Mutating a nanobody against a DUF739 family protein

The starting design is a 121-residue nanobody (VHH) that rests its three binding loops, CDR1 to CDR3, on a largely helical surface of a DUF739 family protein from Oscillospiraceae.

Target sequence: MNTRKLKGEIVSVFGTQAKFADVIGWHKNKVSKMICNKYKPDTDEVAKIVEVLDLSESKYTEIFLPQKSPNGDKTNHLHI

Starting nanobody: QVQLVETGGGLVQPGGSLRLSCAASGFTGGIHLMGWARQVPGKGLEWVSYILSRGSIHYQDSVKGRFTISRDNAKSTVYLQMNSLKPEDTAVYYCATYQRLEGSPRLKESWGQGTQVTVSS

Folding the sequences together gives this model.
Amino acid sequence: MNTRKLKGEIVSVFGTQAKFADVIGWHKNKVSKMICNKYKPDTDEVAKIVEVLDLSESKYTEIFLPQKSPNGDKTNHLHI
Amino acid sequence: QVQLVETGGGLVQPGGSLRLSCAASGFTGGIHLMGWARQVPGKGLEWVSYILSRGSIHYQDSVKGRFTISRDNAKSTVYLQMNSLKPEDTAVYYCATYQRLEGSPRLKESWGQGTQVTVSS
């Protein structure tokens, strides 16, 4: 999971992690743990995150399917 | 401008029912989320229930099975059917929306004026 991109999307859409936590019905600590890689959301929780953020297919792939080669200077991931 | 007009609040006995309505108008973009939050006396605002643009519905655990949210086909009016009301449901209930803004990922939050629900014998 690309937690940096997930945090960026949360802040972009809702302004703060606290606002996102309120809407998705999580304690602020749970959102913080997820963003710090200390909590891994299950499939039902991922589905809720996708719906609440209204993620596009490309953003879903970037955030939740990051198992691609390092992309330091590339825009093309071999798996898009 | 988004306008939210709430109706249906009032005084009811424990075990009773109320139906809240919220009529929305003035949207310039799509509504992503529409629903109800409440201000319980001495506590902060909390979401009660909402409908997402694709039709998914969410409920706070304390109201699940007792409250039912619905929306008309035109998506301009949302309802909250509140059954089996308890004293802890006493609050000001606000209709709220998150609207998509053209050219921006940021959602615009809009709130109604609120309607008082009082559950007391």

Numbering runs sequentially along each chain and follows no antibody scheme. Every structure here is computed, and outcomes reflect predicted interface scores rather than measured affinities.

CDR3 lies along target residues Val11 to Phe14 and forms salt bridges with target Lys19 and Asp54. CDR2 meets target Val23, Lys48 and Glu51, CDR1 reaches target Val52 and Asp54, and framework Trp47 leans on target Asp22 and Val23. Each round mutates the parent sequence, the best nanobody so far, and is judged against it.

What happens with Tyr50→Leu + Arg106→Gln? In CDR2, Tyr50 rests on target Val23 and hydrogen-bonds to its backbone, while Arg106 in CDR3 bonds to the backbone of target Val11 and Ser12. The variant ranks far lower and cannot be placed reliably on the target. Leucine has no hydroxyl and glutamine has less reach than arginine, so either mutation could cost hydrogen bonds.

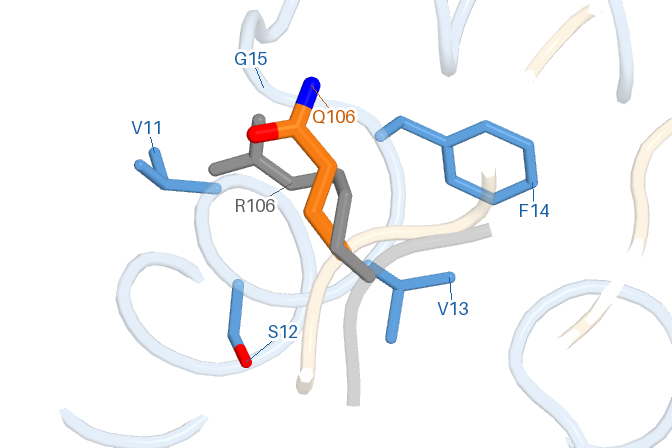
Arg106→Gln beside target Val11 to Gly15, with the old side chain gray, the new one orange and target residues blue. These views use one predicted model apiece and draw its polar contacts as dashes; the text goes by what most predictions agree on, which may be fewer bonds.

How does Ser56→Glu + Arg106→Asn fare? Ser56 in CDR2 hydrogen-bonds to target Glu51, and Arg106 holds the target backbone at Val11 and Ser12. This pair underperforms badly in silico, leaving no dependable pose. Glutamate may be repelled by target Glu51, and asparagine may be too short to stand in for arginine.

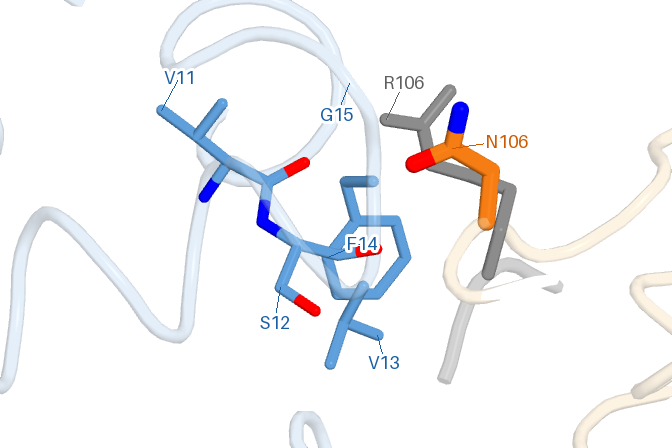
Arg106→Asn beside target Val11 to Gly15.

What follows from His58→Arg + Pro105→Arg? His58 in CDR2 lies against target Lys48, and Pro105 in CDR3 against target Ser12. The modelled interface improves, and this becomes the parent sequence. Arg105 forms a salt bridge with target Glu9, touches target Val13 and hydrogen-bonds to the backbone of target Leu53. Arg58 puts a positive charge near the equally positive target Lys48. Arg105 therefore looks the likelier source of the gain, although the mutations are not tested apart.

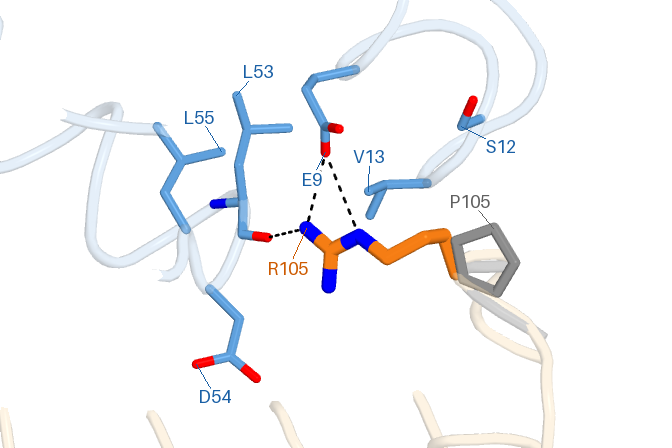
Pro105→Arg among target Glu9, Ser12, Val13 and Leu53 to Leu55.

Where does Arg58→Tyr + Glu109→Asp rank? Arg58 sits near the like charge of target Lys48, and Glu109 in CDR3 pairs with target Lys19. It comes out about level, so the parent sequence stays. Tyr58 lies against target Lys48, and Asp109 keeps the salt bridge. Both mutations may be neutral, or relief from repulsion may offset a cost of the shorter acid.

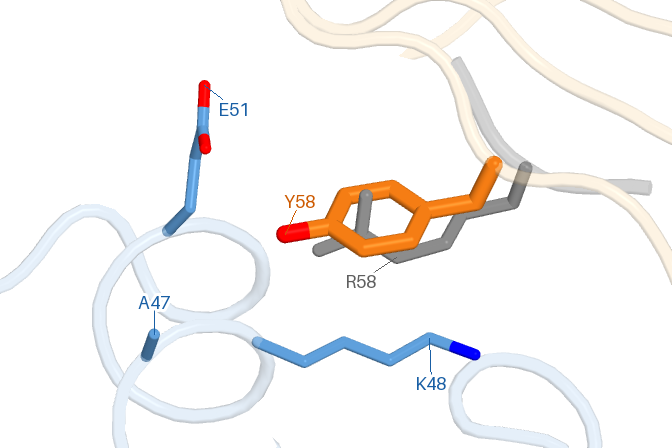
Arg58→Tyr near target Ala47, Lys48 and Glu51.

What is the effect of Arg54→Leu + Leu107→Glu? The nanobody's Arg54, in CDR2, forms a salt bridge with target Asp54. Leu107 in CDR3 covers target Val13 and Phe14 and bonds to the former, backbone to backbone. The variant is far inferior by the score, and its placement is uncertain. Removing a charge pair and pressing an acid onto a nonpolar patch are both plausible causes.

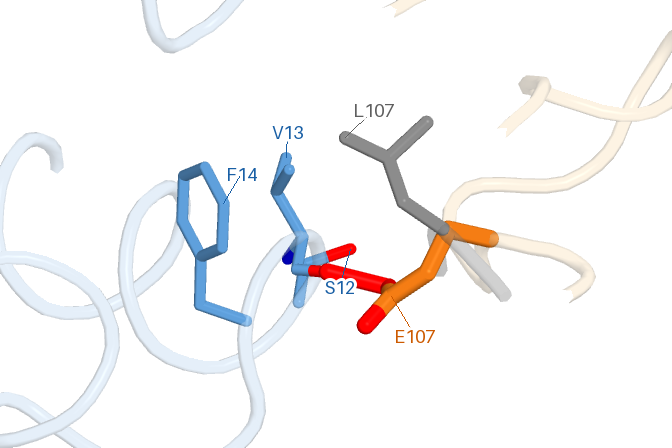
Leu107→Glu beside target Ser12, Val13 and Phe14.

How does the design respond to Arg58→Tyr + Tyr98→Glu? Arg58 neighbours target Lys48, while Tyr98 in CDR3 sits against target Phe14 and Val23. The modelled interface deteriorates sharply. Tyr58 touches target Lys48 and hydrogen-bonds to target Glu51, and Glu98 exchanges the ring's contacts for a salt bridge with target Lys19. Because Tyr58 is tolerated in an earlier round, suspicion falls on Glu98: a charge pair seems a poor substitute for covering nonpolar surface.

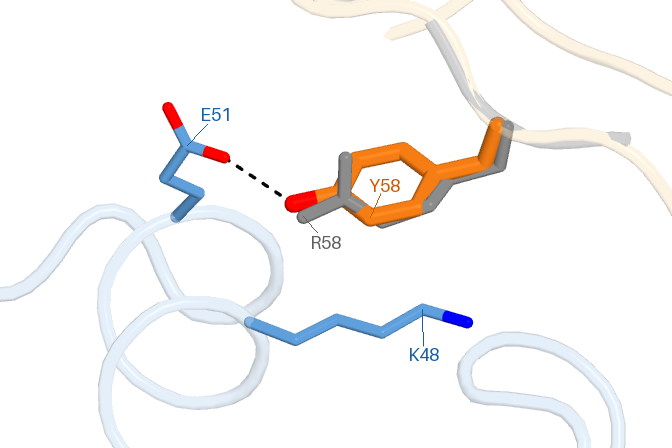
Arg58→Tyr with target Lys48 and Glu51.

What about Arg58→Tyr + Ser104→Gln? Arg58 still faces target Lys48, and Ser104 in CDR3 has no lasting contact with the target. This variant ranks higher and is carried forward. Tyr58 only grazes target Ile24, Gly25 and Lys48, and Gln104 finds no steady partner, but the nanobody's Arg106 now lies against target Phe14 and Gly15. Removing the like charge may help, as may a subtle adjustment of CDR3.

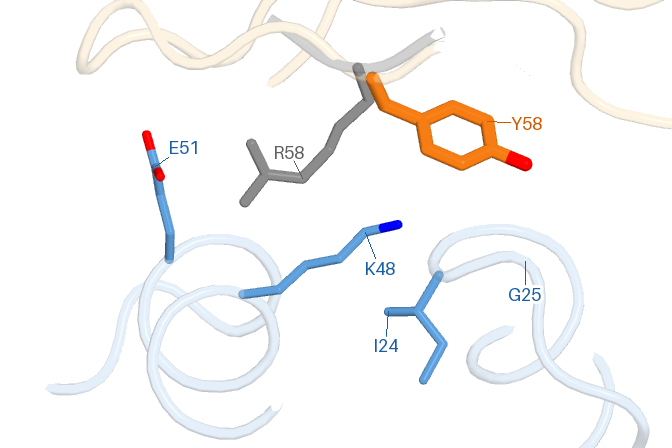
Arg58→Tyr near target Ile24, Gly25, Lys48 and Glu51.

What comes of Tyr50→Lys + Tyr98→Ile? Both tyrosines touch target Val23, with Tyr50 also bonding to its backbone and Tyr98 reaching target Phe14. The design ranks far lower, with no trustworthy pose. A flexible, charged lysine and a smaller, branched isoleucine probably cannot cover this patch as the rings do.

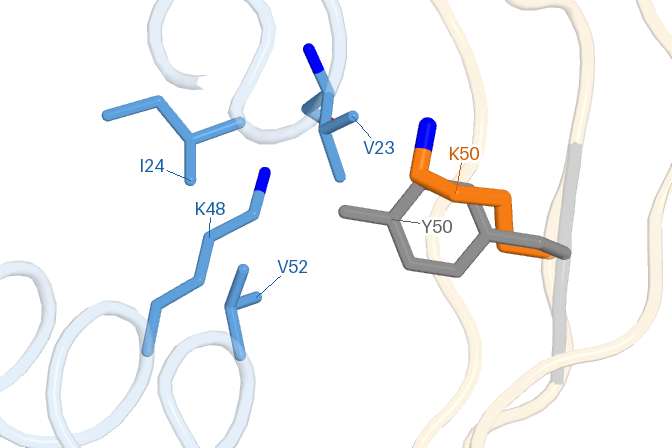
Tyr50→Lys, with the variant laid onto the earlier design's pose, near target Val23, Ile24, Lys48 and Val52.

How does Gly29→Ser + Ser56→Gly compare? Gly29 in CDR1 makes no regular target contact, and the nanobody's Ser56 hydrogen-bonds to target Glu51. The pair outperforms the parent sequence in silico and replaces it. Ser29 remains unengaged, while Gly56 bonds to target Glu51 through its own backbone. Nearby, Arg54 gains packing against target Asp54 and a hydrogen bond to the backbone of target Leu55. Glycine allows unusual backbone angles, which may let CDR2 settle closer, though Ser29 could contribute indirectly.

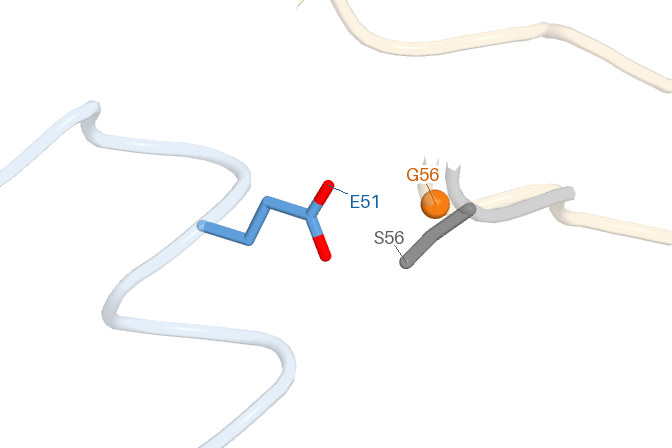
Ser56→Gly beside target Glu51.

What does Arg54→Glu + Gly55→Met do? Arg54 lies against target Glu51 and Asp54, pairs with the latter's charge and bonds to the backbone of target Leu55. The backbone of Gly55 bonds to target Glu51. The result is inferior by the score. Neither new residue keeps a steady contact. An acid is probably unwelcome beside the target's acids, and methionine may disturb a turn that suits glycine.

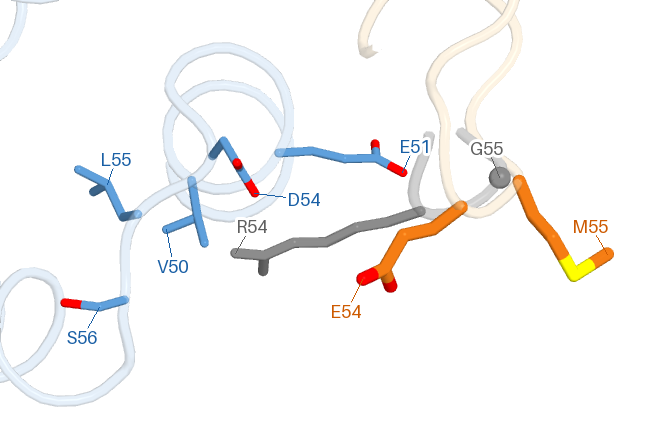
Arg54→Glu + Gly55→Met near target Val50, Glu51 and Asp54 to Ser56.

How does His32→Val + Arg106→Glu turn out? His32 in CDR1 bonds to the backbone of target Glu51 and Val52 and touches target Asp54. Arg106 bonds to target Val11 and Ser12 and lies over target Phe14 and Gly15. The variant ranks far below the parent sequence. Val32 retains only the contact with target Asp54, and Glu106 only the backbone link to target Ser12. Neighbouring Arg105 also loses its salt bridge to target Glu9 and its packing on target Ser12 and Val13. Lost hydrogen bonds in both loops probably matter, compounded by this wider disturbance.

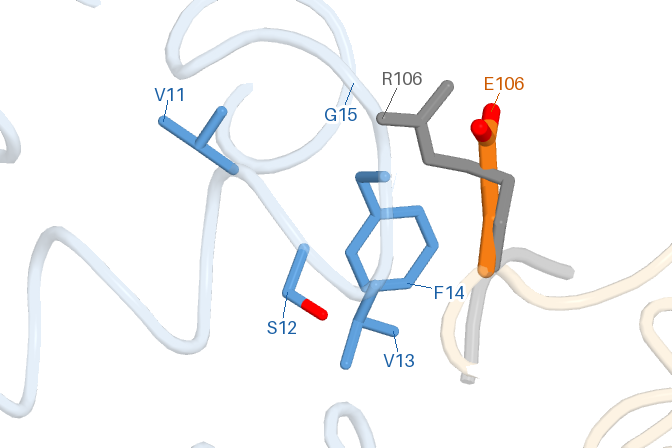
Arg106→Glu beside target Val11 to Gly15.

What results from Tyr98→Trp + Arg106→Lys? Tyr98 contacts target Phe14 and Val23, and Arg106 spans target Val11, Ser12, Phe14 and Gly15. The pair underperforms in silico. Trp98 keeps tyrosine's partners and adds target Lys19, whereas Lys106 keeps just the backbone link to target Ser12. Positive charge alone apparently cannot replace arginine's flat, hydrogen-donating head, although tryptophan's bulk may also carry a cost.

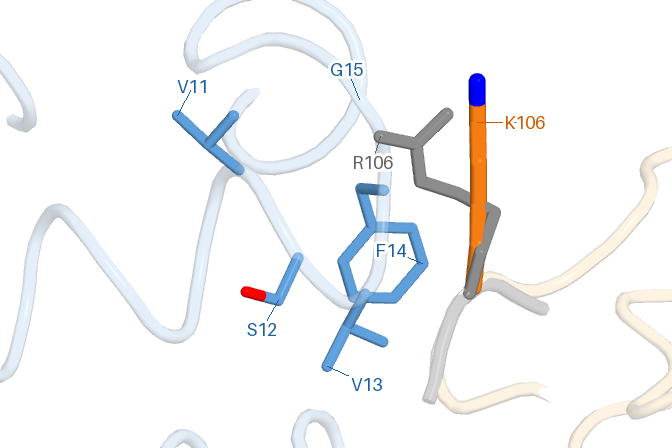
Arg106→Lys beside target Val11 to Gly15.

Where does Tyr58→Asp + Glu109→Tyr leave the design? Tyr58 rests against target Lys48, and Glu109 forms the salt bridge with target Lys19. It is predicted to bind far worse, and no reliable pose emerges. Aspartate might in principle pair with target Lys48, but losing the ring, the existing salt bridge or both seems to outweigh any such benefit.

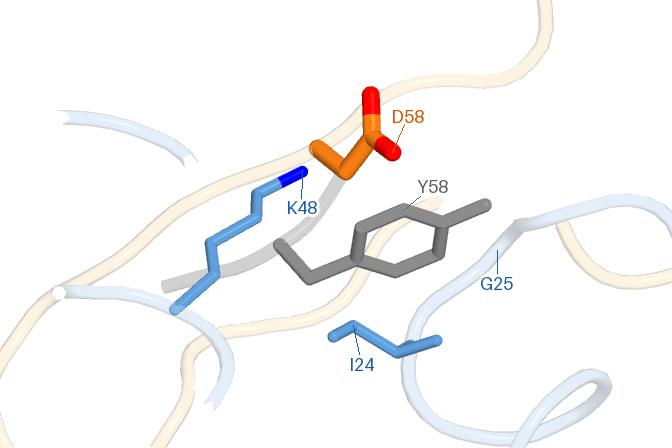
Tyr58→Asp near target Ile24, Gly25 and Lys48.

What changes with Arg54→Glu + Arg105→Pro? Arg54 engages target Glu51, Asp54 and Leu55. Arg105 pairs with target Glu9, touches target Ser12 and Val13, and bonds to the backbone of target Leu53 and Asp54. The modelled interface deteriorates. Glu54 merely brushes target Glu51, and the restored proline hardly reaches target Ser12 and Val13. This fits a preference for long, positive side chains near the target's acids, without showing which loss matters more.

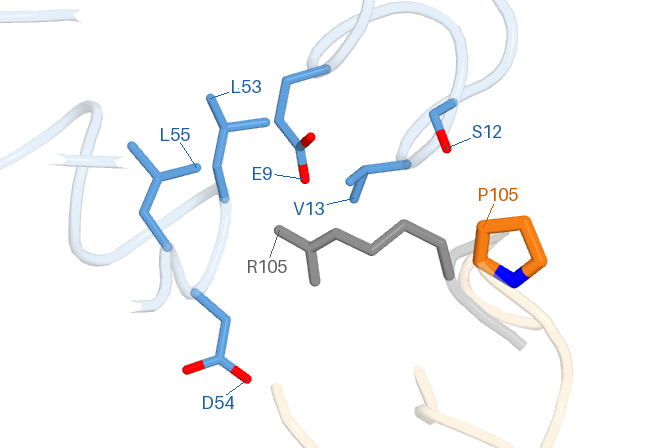
Arg105→Pro among target Glu9, Ser12, Val13 and Leu53 to Leu55.

How does Leu33→His + Arg54→Met perform? Leu33 in CDR1 makes only glancing contact with target Val23, while Arg54 holds target Glu51, Asp54 and Leu55. By the score, the variant is far inferior. His33 now touches target Phe14, Val23 and Val52, but Met54 just skims target Glu51, and the nanobody's Tyr50 loses its bond to the backbone of target Val23. The added packing probably fails to repay the lost polar contacts, and histidine may itself unsettle Tyr50.

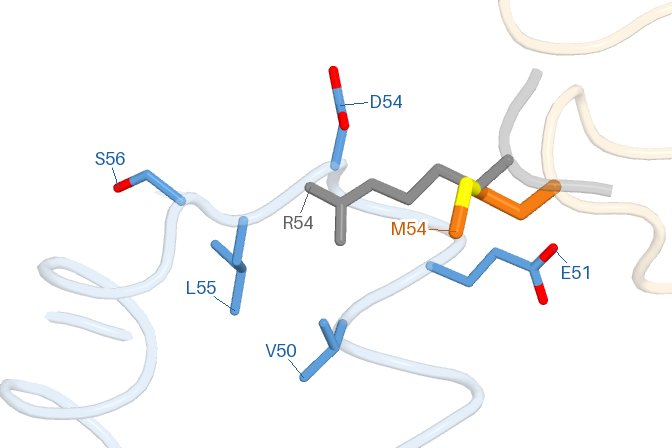
Arg54→Met near target Val50, Glu51 and Asp54 to Ser56.

What happens with Gly56→Ser + Leu101→Pro? The backbone of Gly56 bonds to target Glu51, and Leu101 in CDR3 has no persistent target contact. This round's design ranks lower. The restored serine bonds to target Glu51 and Pro101 stays unengaged, but Arg106 loses its backbone-to-backbone bond with target Ser12. Proline may constrain CDR3 awkwardly, and serine may undo a benefit of glycine in CDR2.

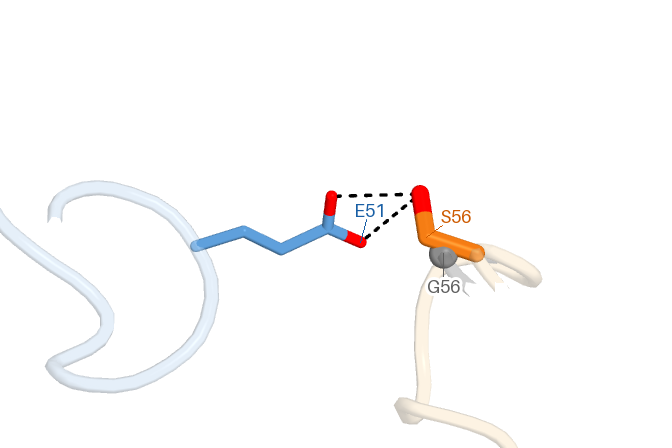
Gly56→Ser beside target Glu51.

What is the outcome of Arg106→Ile + Leu107→Gly? Together these CDR3 residues cover target Val11 to Gly15 through packing and hydrogen bonds to the backbone. The modelled interface deteriorates greatly, and the pose shifts. Ile106 touches target Val11, and Gly107 bonds to the backbone of target Val11 and Ser12. CDR1 picks up target Val13, Phe14 and Leu53, but His32 loses its bond to target Glu51, and Arg54 lets go of target Glu51 and Leu55. The original side chains seem to help position the whole nanobody.

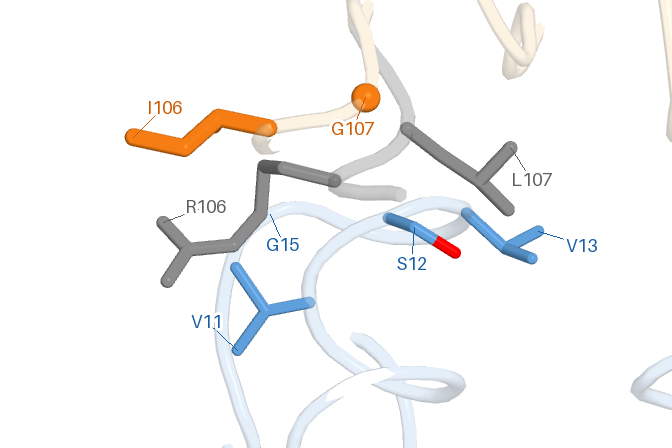
Arg106→Ile + Leu107→Gly, with the old binder laid onto the new pose, near target Val11, Ser12, Val13 and Gly15.

How does Leu52→Phe + Leu107→Pro fare? Leu52 in CDR2 nestles against target Glu51 and Val52. Leu107 touches target Val13 and Phe14 and shares a backbone hydrogen bond with the former. The variant is predicted to bind far worse and has no convincing placement. Proline lacks the backbone NH that this bond may need, and phenylalanine may be too large for its site.

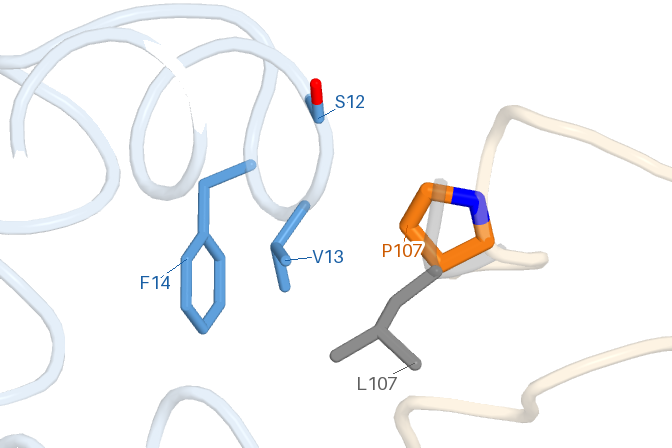
Leu107→Pro, with the variant laid onto the earlier design's pose, beside target Ser12, Val13 and Phe14.

The best design overall carries Gly29→Ser + Ser56→Gly + His58→Tyr + Ser104→Gln + Pro105→Arg. It ranks far higher than the starting nanobody, and its interface is predicted with confidence.

Final nanobody: QVQLVETGGGLVQPGGSLRLSCAASGFTSGIHLMGWARQVPGKGLEWVSYILSRGGIYYQDSVKGRFTISRDNAKSTVYLQMNSLKPEDTAVYYCATYQRLEGQRRLKESWGQGTQVTVSS

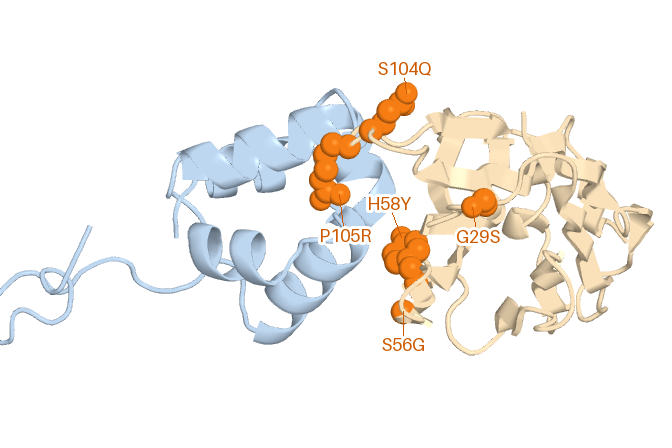
The final complex, with the target pale blue, the nanobody pale orange and side chains that differ from the start as orange spheres.

What, then, does this target want from a binder? Since the mutations come in pairs, preferences at single positions are inferences. The predictions favor a CDR3 with Arg105 reaching target Glu9, Arg106 bonding to the target backbone at Val11 and Ser12, and nonpolar Leu107 over target Val13 and Phe14. They also favor aromatic Tyr50 and Tyr98 around target Val23, and an acid at nanobody position 109 opposite target Lys19.

Around the target's acidic Glu51 and Asp54, the favored nanobody offers hydrogen-bonding His32, modestly sized Leu52, positive Arg54 and Arg100 (the latter never varied), and glycines at 55 and 56 that bond through their backbones. Uncharged Tyr58 suits the spot beside target Lys48.

The predictions argue against acids at nanobody positions 54, 56, 58, 98, 106 and 107, against proline at 101, 105 or 107, and against giving up Arg54 or Arg106. Every variant that replaces either arginine ranks lower, even when lysine preserves the charge at 106.